# Reshaping a nanobody paratope against a bacterial fimbrial protein

The target is a fimbrial protein from an unclassified *Cetobacterium*, and the sequence shown may be one domain of it: MKNKILILAILSSLISFSKDINTSNHDMNITAQVIKPLAITNSGDINFGKVIQGTTATAADNHFLISGEPKQNIKIDINGSNMNSFSKTVTLTHDKLKTKTLDVKLTNVSHDGNDTKLDEDGKFKYKFDASVSPTTLTEPGLYSGILSVKVTFN

The binder is a nanobody, a single-domain antibody, and the starting design was: QVQLQESGGGLVQAGGSLRLSCATSTHTVSKYVMAWFRQAPGKEREFVAVLSLSGTTTDYANSVKNRFTISRDNAKNTVYLQMNSLKPEDTAVYYCAAGKGRYLYTYPEGYDNWGQGTQVTVSS

In silico complex, binder last:
């Protein structure tokens, strides 16, 4: 009787010991930073109107403005190229004769702020003039194209 | 409609200088693209110089580059053409023109508002 009770007490102690595995606590930190969204505005569409063959028209004082979270890192692409690699040329296409093109050159290009980071007010401004100079041989008609600006968080 | 009046023309010897003025009727000359054109006898009116709304963009005919300077005084609502190193080929009636919007045209049809002109004669 005493030996059977001792054996059972030893087994009970072993079972209790295996159930009392060391307990560990660990906190999982959860954080989120809420930021302002990116937005782009501009000086409006450029419409040169009627431009006489062999002459030049310039749209002056154009801009686009990026707004968002102050000091946020950004990447700016213009017509599919990084802003610093952008050719500063926008190709317009004739509305009826799709092989006929007319180039617009961006000149006097400058910017307020850093091109990789929004300023203290959450701003970046790209400024330019745009010029078109059809030759005496440029096909008459309506030409159109797009200056596409894409900004992303970086 | 803005009204424009040129002044400062006259007779000058080759190599001399003149400053033309274009008085405007507006109280806000910076709302207009301002240009100078000229017309010699028997020729079409040709582009000389243009100044943007902000005043940061200028353009010049190749024949006058580095000799002529367009400027304005916003307080006086007046546009100027400083003409240096004048040549007999610069002899013409000089016209001031004003345009709405932000477009700088190098042809007369781009402008709806014109002055009466001032004669510049450069003698050899």
């Amino acid at each position: 009787m005493k030996n059977k009770i001792l054996i059972l007490a030893i087994l009970s102690s072993l079972i209790s010991f295996s159930k009392d595995i060391n307990t560990s606590n660990h906190d999982m930190n959860i954080t989120a930073q809420v930021i302002k969204p990116l937005a782009i505005t501009n000086s409006g569409d450029i419409n040169f109107g009627k431009v006489i063959q062999g002459t030049t028209a310039t749209a002056a004082d154009n801009h686009f403005l990026i707004s968002g979270e102050p000091k946020q890192n950004i990447k700016i692409d213009i017509n599919g190229s990084n802003m610093n690699s952008f050719s500063k040329t926008v190709t317009l296409t004739h509305d009826k004769l799709k092989t006929k093109t007319l180039d617009v050159k961006l000149t006097n290009v400058s910017h307020d702020g850093n091109d990789t980071k929004l300023d203290e007010d959450g701003k970046f401004k790209y400024k330019f003039d745009a010029s078109v100079s059809p030759t005496t041989l440029t096909e008459p008609g309506l030409y159109s194209g797009i200056l596409s600006v894409k900004v992303t968080f970086n | 409609q803005v009204q424009l009046q040129e002044s400062g023309g006259g007779l000058v010897q080759a190599g001399g200088s003149l400053r033309l003025s274009c008085a405007t009727s507006t109280h806000t000359v910076s709302k207009y693209v301002m240009a100078w054109f000229r017309q010699a006898p028997g020729k079409e009116r040709e582009f000389v110089a243009v100044l943007s709304l902000s005043g940061t963009t200028t353009d010049y005919a190749n024949s006058v580059k580095n000799r002529f300077t367009i400027s304005r005084d916003n307080a006086k609502n007046t546009v100027y053409l400083q003409m240096n190193s004048l040549k007999p080929e610069d002899t013409a009636v000089y016209y001031c023109a004003a345009g709405k919007g932000r477009y700088l045209y190098t042809y007369p049809e781009g402008y709806d508002n014109w002055g009466q002109g001032t004669q510049v004669t450069v003698s050899s």

Residues are numbered sequentially along each chain, not by an antibody numbering scheme. Fimbriae are hair-like appendages on the surface of bacteria.

The site combined strand residues of the target (A57, T58, A59, N62 and D129) with nearby loop residues, including D45 to F48, K50 to I52, T55, T56, A60 and D61. Most of the nanobody's contacts came from CDR3. There, the backbones of R102, L104 and T106 hydrogen-bonded with the backbones of target A60, T58 and T56, much as neighboring β-strands pair. The side chains of Y103, Y105 and Y107 reached target residues on either side of that pairing. CDR2 added polar contacts, from S54 to target D61 and from T57 to target D129.

Every structure and every binding outcome below was computed, not measured, so each effect is a prediction. Each variant was compared with the template, the best design up to that point.

## 1. R102→K and T106→Q

This pair of CDR3 substitutions was predicted to weaken binding greatly, so the template was unchanged. In the template, the R102 side chain hydrogen-bonded to the backbone of target D45 and to N62, while T106 packed against target T56 and hydrogen-bonded to its backbone. The variant could not be placed reliably on the target, so its new contacts are unknown. Lysine keeps arginine's positive charge but has fewer groups for hydrogen bonding, which may be why it was a poor stand-in.

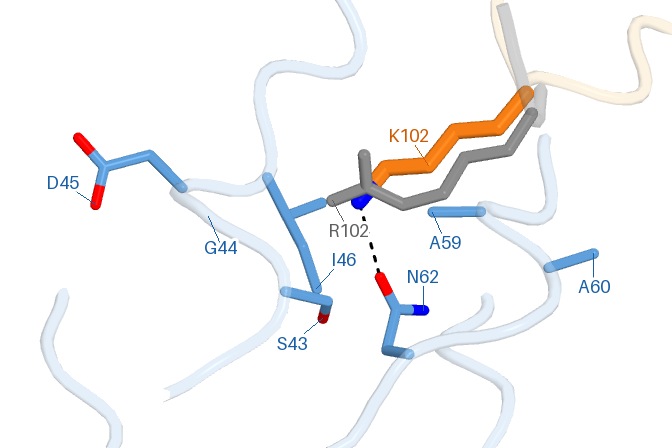
R102→K beside target residues D45, A59, A60 and N62, with the old side chain in gray, the new one in orange and the target in blue. Each close-up shows one of several predicted models, with close polar atoms joined by dashes; a bond that most other predictions lack is treated as absent in the text.

## 2. R102→L and Y107→T

Computed binding went down sharply with these two CDR3 substitutions, and neither was kept. R102 had the polar contacts with target D45 and N62 described above. Y107 packed on target I52 and T55, and its side chain hydrogen-bonded to the backbone of K50. No dependable arrangement of the variant emerged. Leucine cannot form side-chain hydrogen bonds, a likely handicap at 102, though the change at 107 may have contributed just as much.

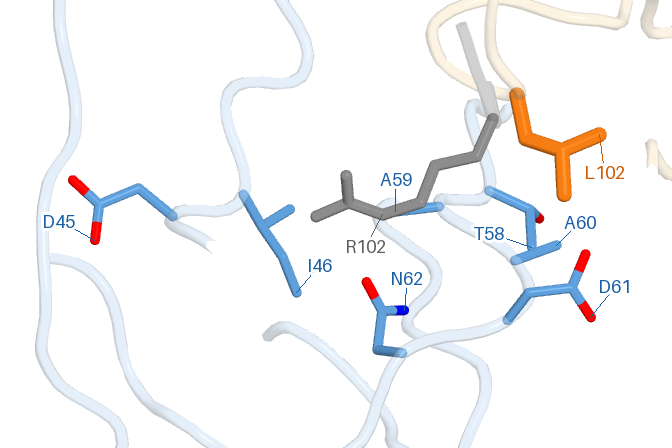
R102→L laid onto the earlier design's pose, near target residues D45, A60 and N62.

## 3. L53→W and Y105→R

The complex was predicted to be strongly destabilized by this variant, and the template stood. L53, in CDR2, made only marginal contact with target D61. Y105, in CDR3, was more engaged: it packed on target A57, and its side chain hydrogen-bonded to the backbone of F48. The model gave no trustworthy placement afterward. Arginine is polar and charged but lacks an aromatic ring, which may suit the spot beside A57 poorly.

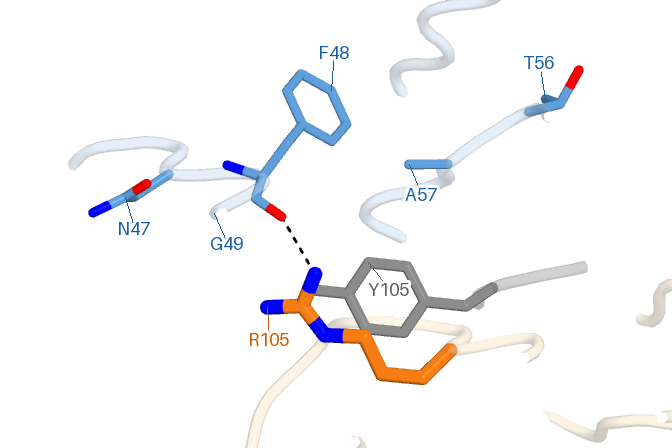
Y105→R near target residues N47, F48, T56 and A57.

## 4. L104→V and Y105→E

These neighboring CDR3 substitutions were computed to be highly unfavorable, and they were dropped. L104 held target T58 through a backbone-to-backbone hydrogen bond, while Y105 had its contacts with F48 and A57. Neither new side chain could be positioned with confidence. Glutamate, like arginine before it, removes the aromatic ring at 105. The valine change came with it, so its own effect cannot be separated.

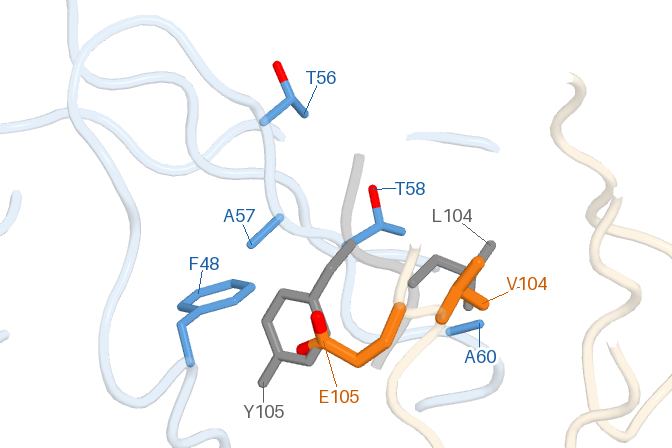
L104→V and Y105→E near target residues F48, A57 and T58.

## 5. S54→D and Y103→S

Affinity was expected to fall steeply with this variant, leaving the template as it was. S54, in CDR2, hydrogen-bonded to target D61 through both its backbone and its side chain. Y103, in CDR3, packed on target N47, F48 and A59, and its side chain hydrogen-bonded to the backbone of N47. The altered interface could not be modeled reliably. One plausible cause is that aspartate at 54 put a second negative charge near D61, but the loss of the large Y103 side chain came at the same time.

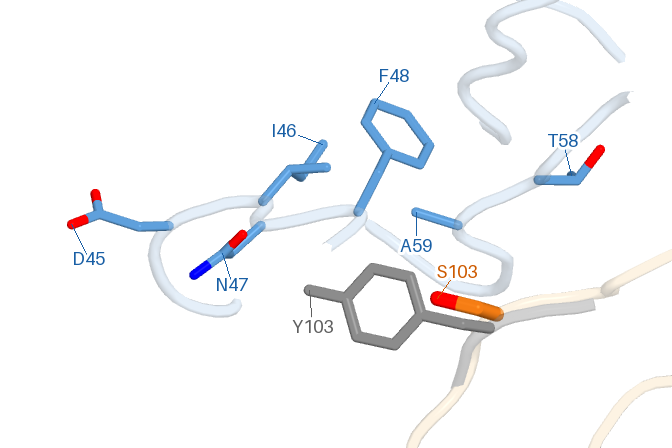
Y103→S laid onto the earlier design's pose, near target residues N47, F48 and A59.

## 6. L53→F and S54→K

This CDR2 variant was predicted to strengthen binding, and both substitutions passed into the template. The serine's hydrogen bonds to target D61 disappeared, and K54 packed against D61 instead. F53 had no lasting contact with the target. A positively charged lysine beside a negatively charged aspartate offers a reasonable explanation, although the paired change at 53 means that K54 cannot be given sole credit.

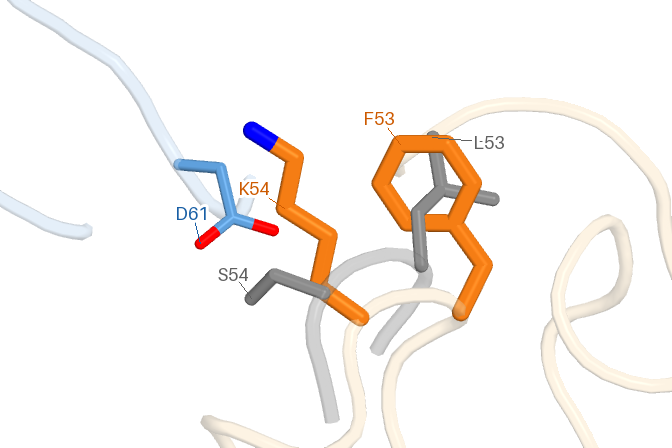
L53→F and S54→K near target residue D61.

## 7. Y105→N and Y107→L

Two CDR3 tyrosines were replaced here, and computed binding went down by a large margin. The template kept both. Y105 had been in contact with target F48 and A57, and Y107 with K50, V51, I52 and T55. How the new side chains would sit could not be established. Both substitutions removed an aromatic ring, and that shared loss may explain the drop better than polarity, since asparagine is polar and leucine is not.

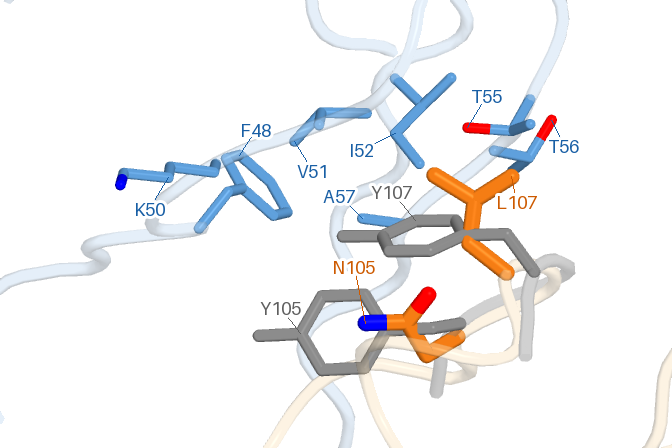
Y105→N and Y107→L laid onto the earlier design's pose, near target residues F48, V51, I52, T55 and A57.

## 8. T57→K and T106→V

This variant was predicted to weaken binding heavily, and the template carried on unaltered. T57, in CDR2, hydrogen-bonded to target D129 and packed on it. T106, in CDR3, used its side chain to hydrogen-bond to the backbone of target T56. The model did not settle on a believable pose. Valine resembles threonine in size but has no hydroxyl, so a lost hydrogen bond at 106 may have mattered. The effect of lysine at 57 remains unclear, because its charge alone should have been compatible with D129.

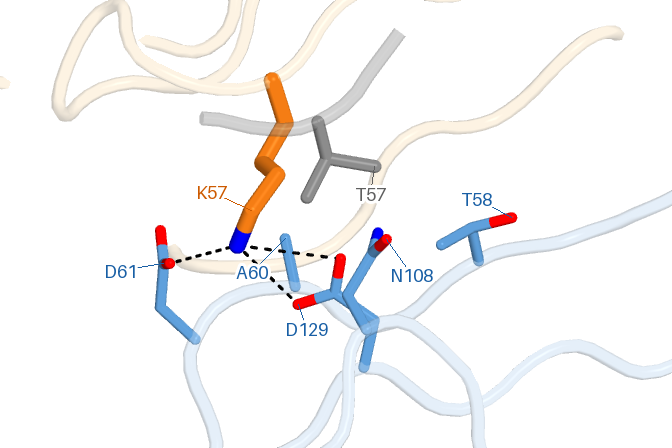
T57→K near target residues D61, N108 and D129.

## 9. S52→K and Y103→Q

Together these substitutions were computed to be very unfavorable, and the template did not change. S52, in CDR2, lay at the margin of the interface, lightly touching target A60 and D61. Y103 was a central CDR3 contact, covering target N47, F48 and A59. The variant's interface was too uncertain to interpret. Glutamine can still form hydrogen bonds but has no aromatic ring to pack with, a probable weakness at 103.

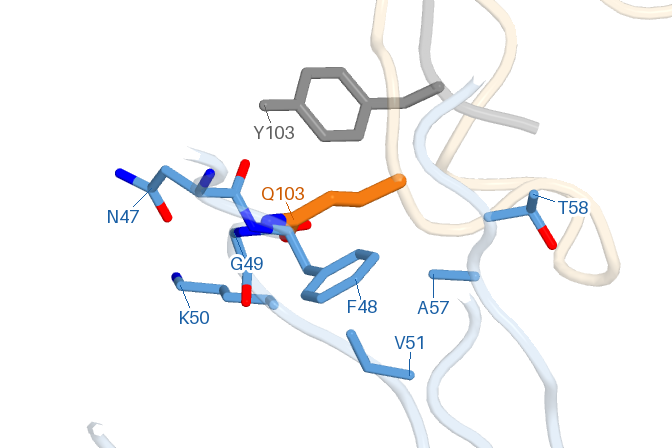
Y103→Q laid onto the earlier design's pose, near target residues N47, F48, A57 and T58.

## 10. D59→T and Y103→F

A large loss of affinity was expected from this variant, so it was set aside. D59, in CDR2, had only a slight contact with target T56. At 103, phenylalanine preserved the ring but removed the hydroxyl, and with it the means to hydrogen-bond to the backbone of target N47. That missing bond may account for the result. However, the new pose was not dependable, and the change at 59 could also have played a part.

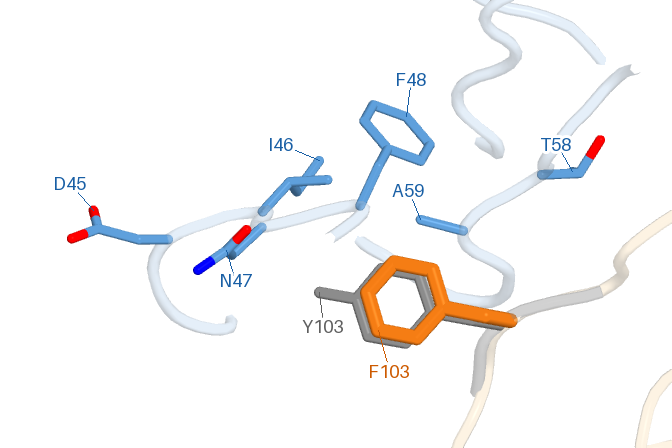
Y103→F near target residues N47, F48 and A59.

## 11. G55→S and Y107→F

Here the prediction favored the variant: it was expected to enhance affinity, and the template took on both substitutions. Residue 55, in CDR2, had no stable contact with the target before or after. F107 gave up the tyrosine's hydrogen bond to the backbone of target K50 but still packed on V51, I52 and T55. A fully nonpolar ring may suit the hydrophobic side chains of V51 and I52, though the contribution of S55 was not isolated.

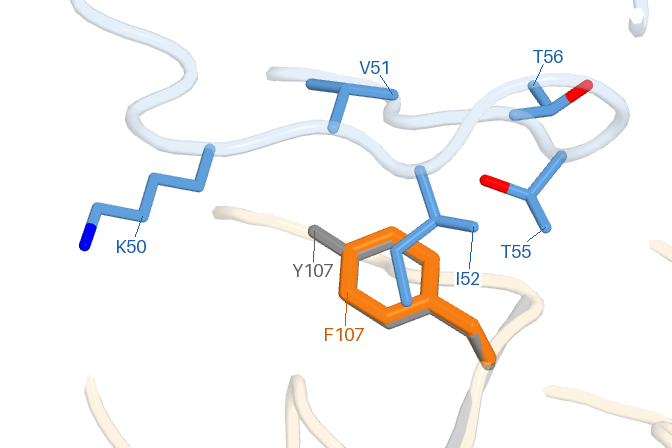
Y107→F near target residues K50, V51, I52 and T55.

## 12. K54→S and F107→Y

This variant restored the starting residues at two positions, and it was predicted to weaken binding, though less drastically than many earlier changes. The template retained K54 and F107. S54 regained a hydrogen bond to target D61, and Y107 regained its bond to the backbone of K50 while still packing on V51, I52 and T55. Binding was therefore predicted to worsen even as hydrogen bonds returned. Losing the lysine's charge beside D61 may be part of the reason.

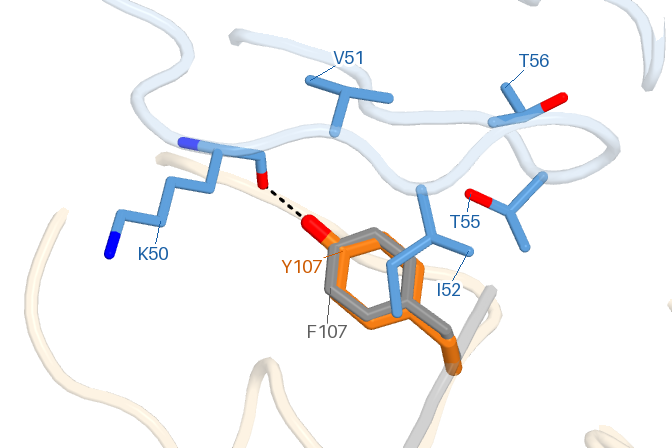
F107→Y near target residues K50, V51, I52 and T55.

## 13. S52→G and F107→L

Computed binding dropped severely, and neither substitution was adopted. S52 made only a faint contact with target A60, whereas F107 packed on V51, I52 and T55. No convincing pose was found for the variant. Leucine is hydrophobic like phenylalanine but not aromatic, which suggests that greasiness alone may not be enough at 107. Glycine at 52 remains a possible contributor.

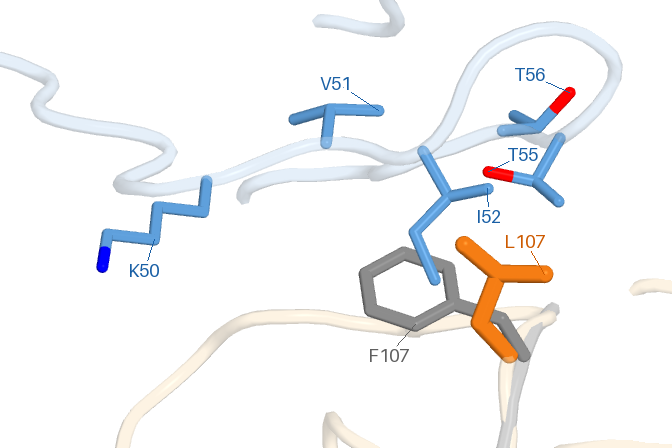
F107→L laid onto the earlier design's pose, near target residues V51, I52 and T55.

## 14. V29→I and F53→S

The complex was predicted to be stabilized by this variant, and both substitutions joined the template. Residue 29 is in CDR1 and residue 53 in CDR2, and neither had a lasting contact with the target before or after the change. The contacts therefore do not explain the gain, nor do they show which substitution was responsible.

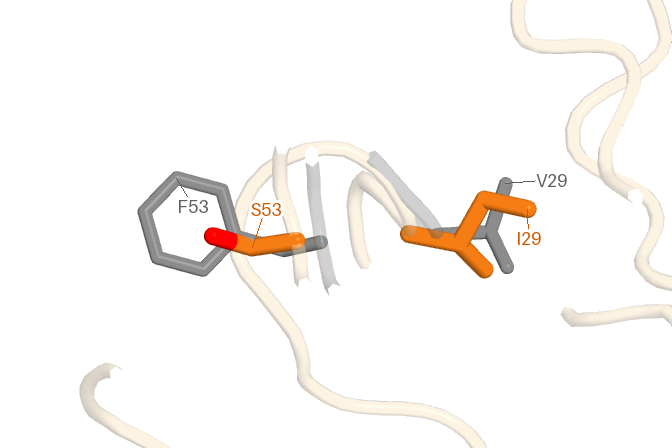
V29→I and F53→S, with no target residue close enough to be drawn.

## 15. L104→I and Y105→N

This CDR3 pair was computed to be strongly unfavorable, and the template remained in place. L104 contributed its backbone hydrogen bond with target T58, and Y105 its contacts with F48 and A57. The variant yielded no pose that could be relied on. Asparagine is smaller than tyrosine and not aromatic, so it probably could not replace the packing on A57. Whether isoleucine at 104 did any harm is unresolved.

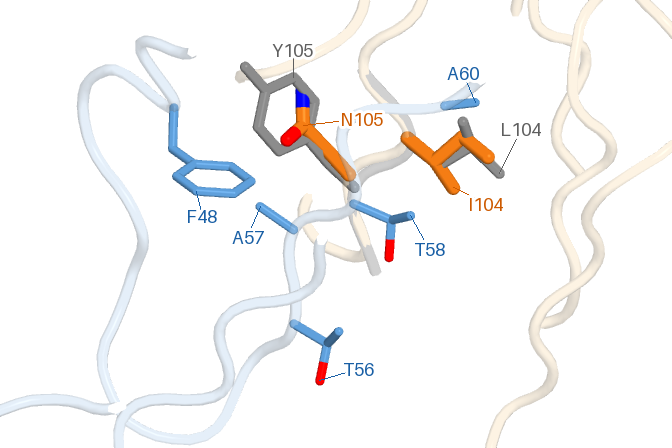
L104→I and Y105→N near target residues F48, A57 and T58.

## 16. L104→Y and E109→K

A steep fall in binding was predicted for this variant, and the template was retained. Unusually for so large a loss, contacts could still be read at 104: Y104 kept the backbone hydrogen bond with target T58 and also packed on it. At 109, also in CDR3, the glutamate had packed on target I52, while the lysine had no stable contact. That lost packing may have contributed, but the contacts do not fully explain the size of the drop.

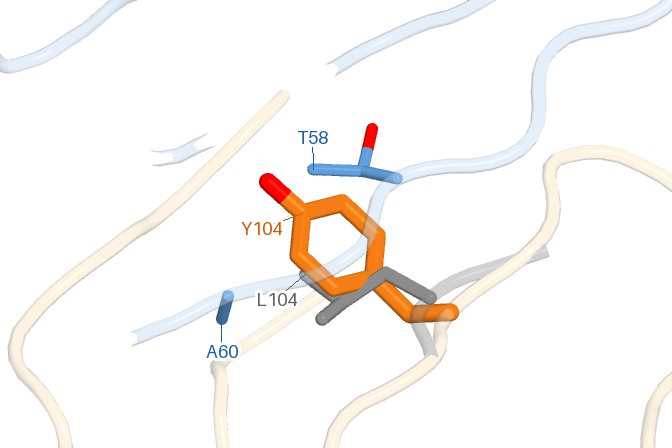
L104→Y near target residues T58 and A60.

## The final design

The best design was the template left by V29→I and F53→S. Relative to the start, it carried V29→I, L53→S, S54→K, G55→S and Y107→F, and its binding was predicted to be far stronger: QVQLQESGGGLVQAGGSLRLSCATSTHTISKYVMAWFRQAPGKEREFVAVLSSKSTTTDYANSVKNRFTISRDNAKNTVYLQMNSLKPEDTAVYYCAAGKGRYLYTFPEGYDNWGQGTQVTVSS

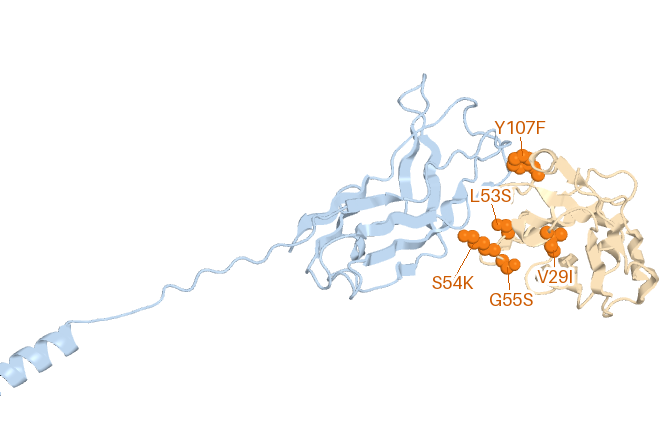
The whole final complex, with the target in pale blue, the binder in pale orange and the side chains that differ from the start as orange spheres.

## What this target wants from a binder

The predictions favor a CDR3 that pairs its backbone with target T56, T58 and A60 while its side chains reach to either side. Every variant changed two residues, so the lessons for single positions are tentative.

At 102, arginine was favored: its side chain bonded to the backbones of D45 and A60 and to N62, and neither lysine nor leucine proved an adequate substitute. At 103 and 105, tyrosine was favored for combining a ring with a hydrogen-bonding hydroxyl. Serine, glutamine and phenylalanine all appeared in losing pairs at 103, as did arginine, glutamate and asparagine at 105.

Position 107, facing V51, I52 and T55, seemed to need an aromatic side chain. Phenylalanine was part of a gain, while threonine and leucine accompanied large losses. Threonine was the safer choice at 106, where glutamine and valine both fared badly in combination, and leucine was the safer choice at 104.

In CDR2, the predictions favored a positive charge at 54, near target D61, and gave reason to avoid a negative one there. Threonine at 57, beside D129, was best left alone. Finally, the gain from the pair at 29 and 53 shows that residues without direct contacts can still accompany better predicted binding, and that counting hydrogen bonds is not enough to rank designs.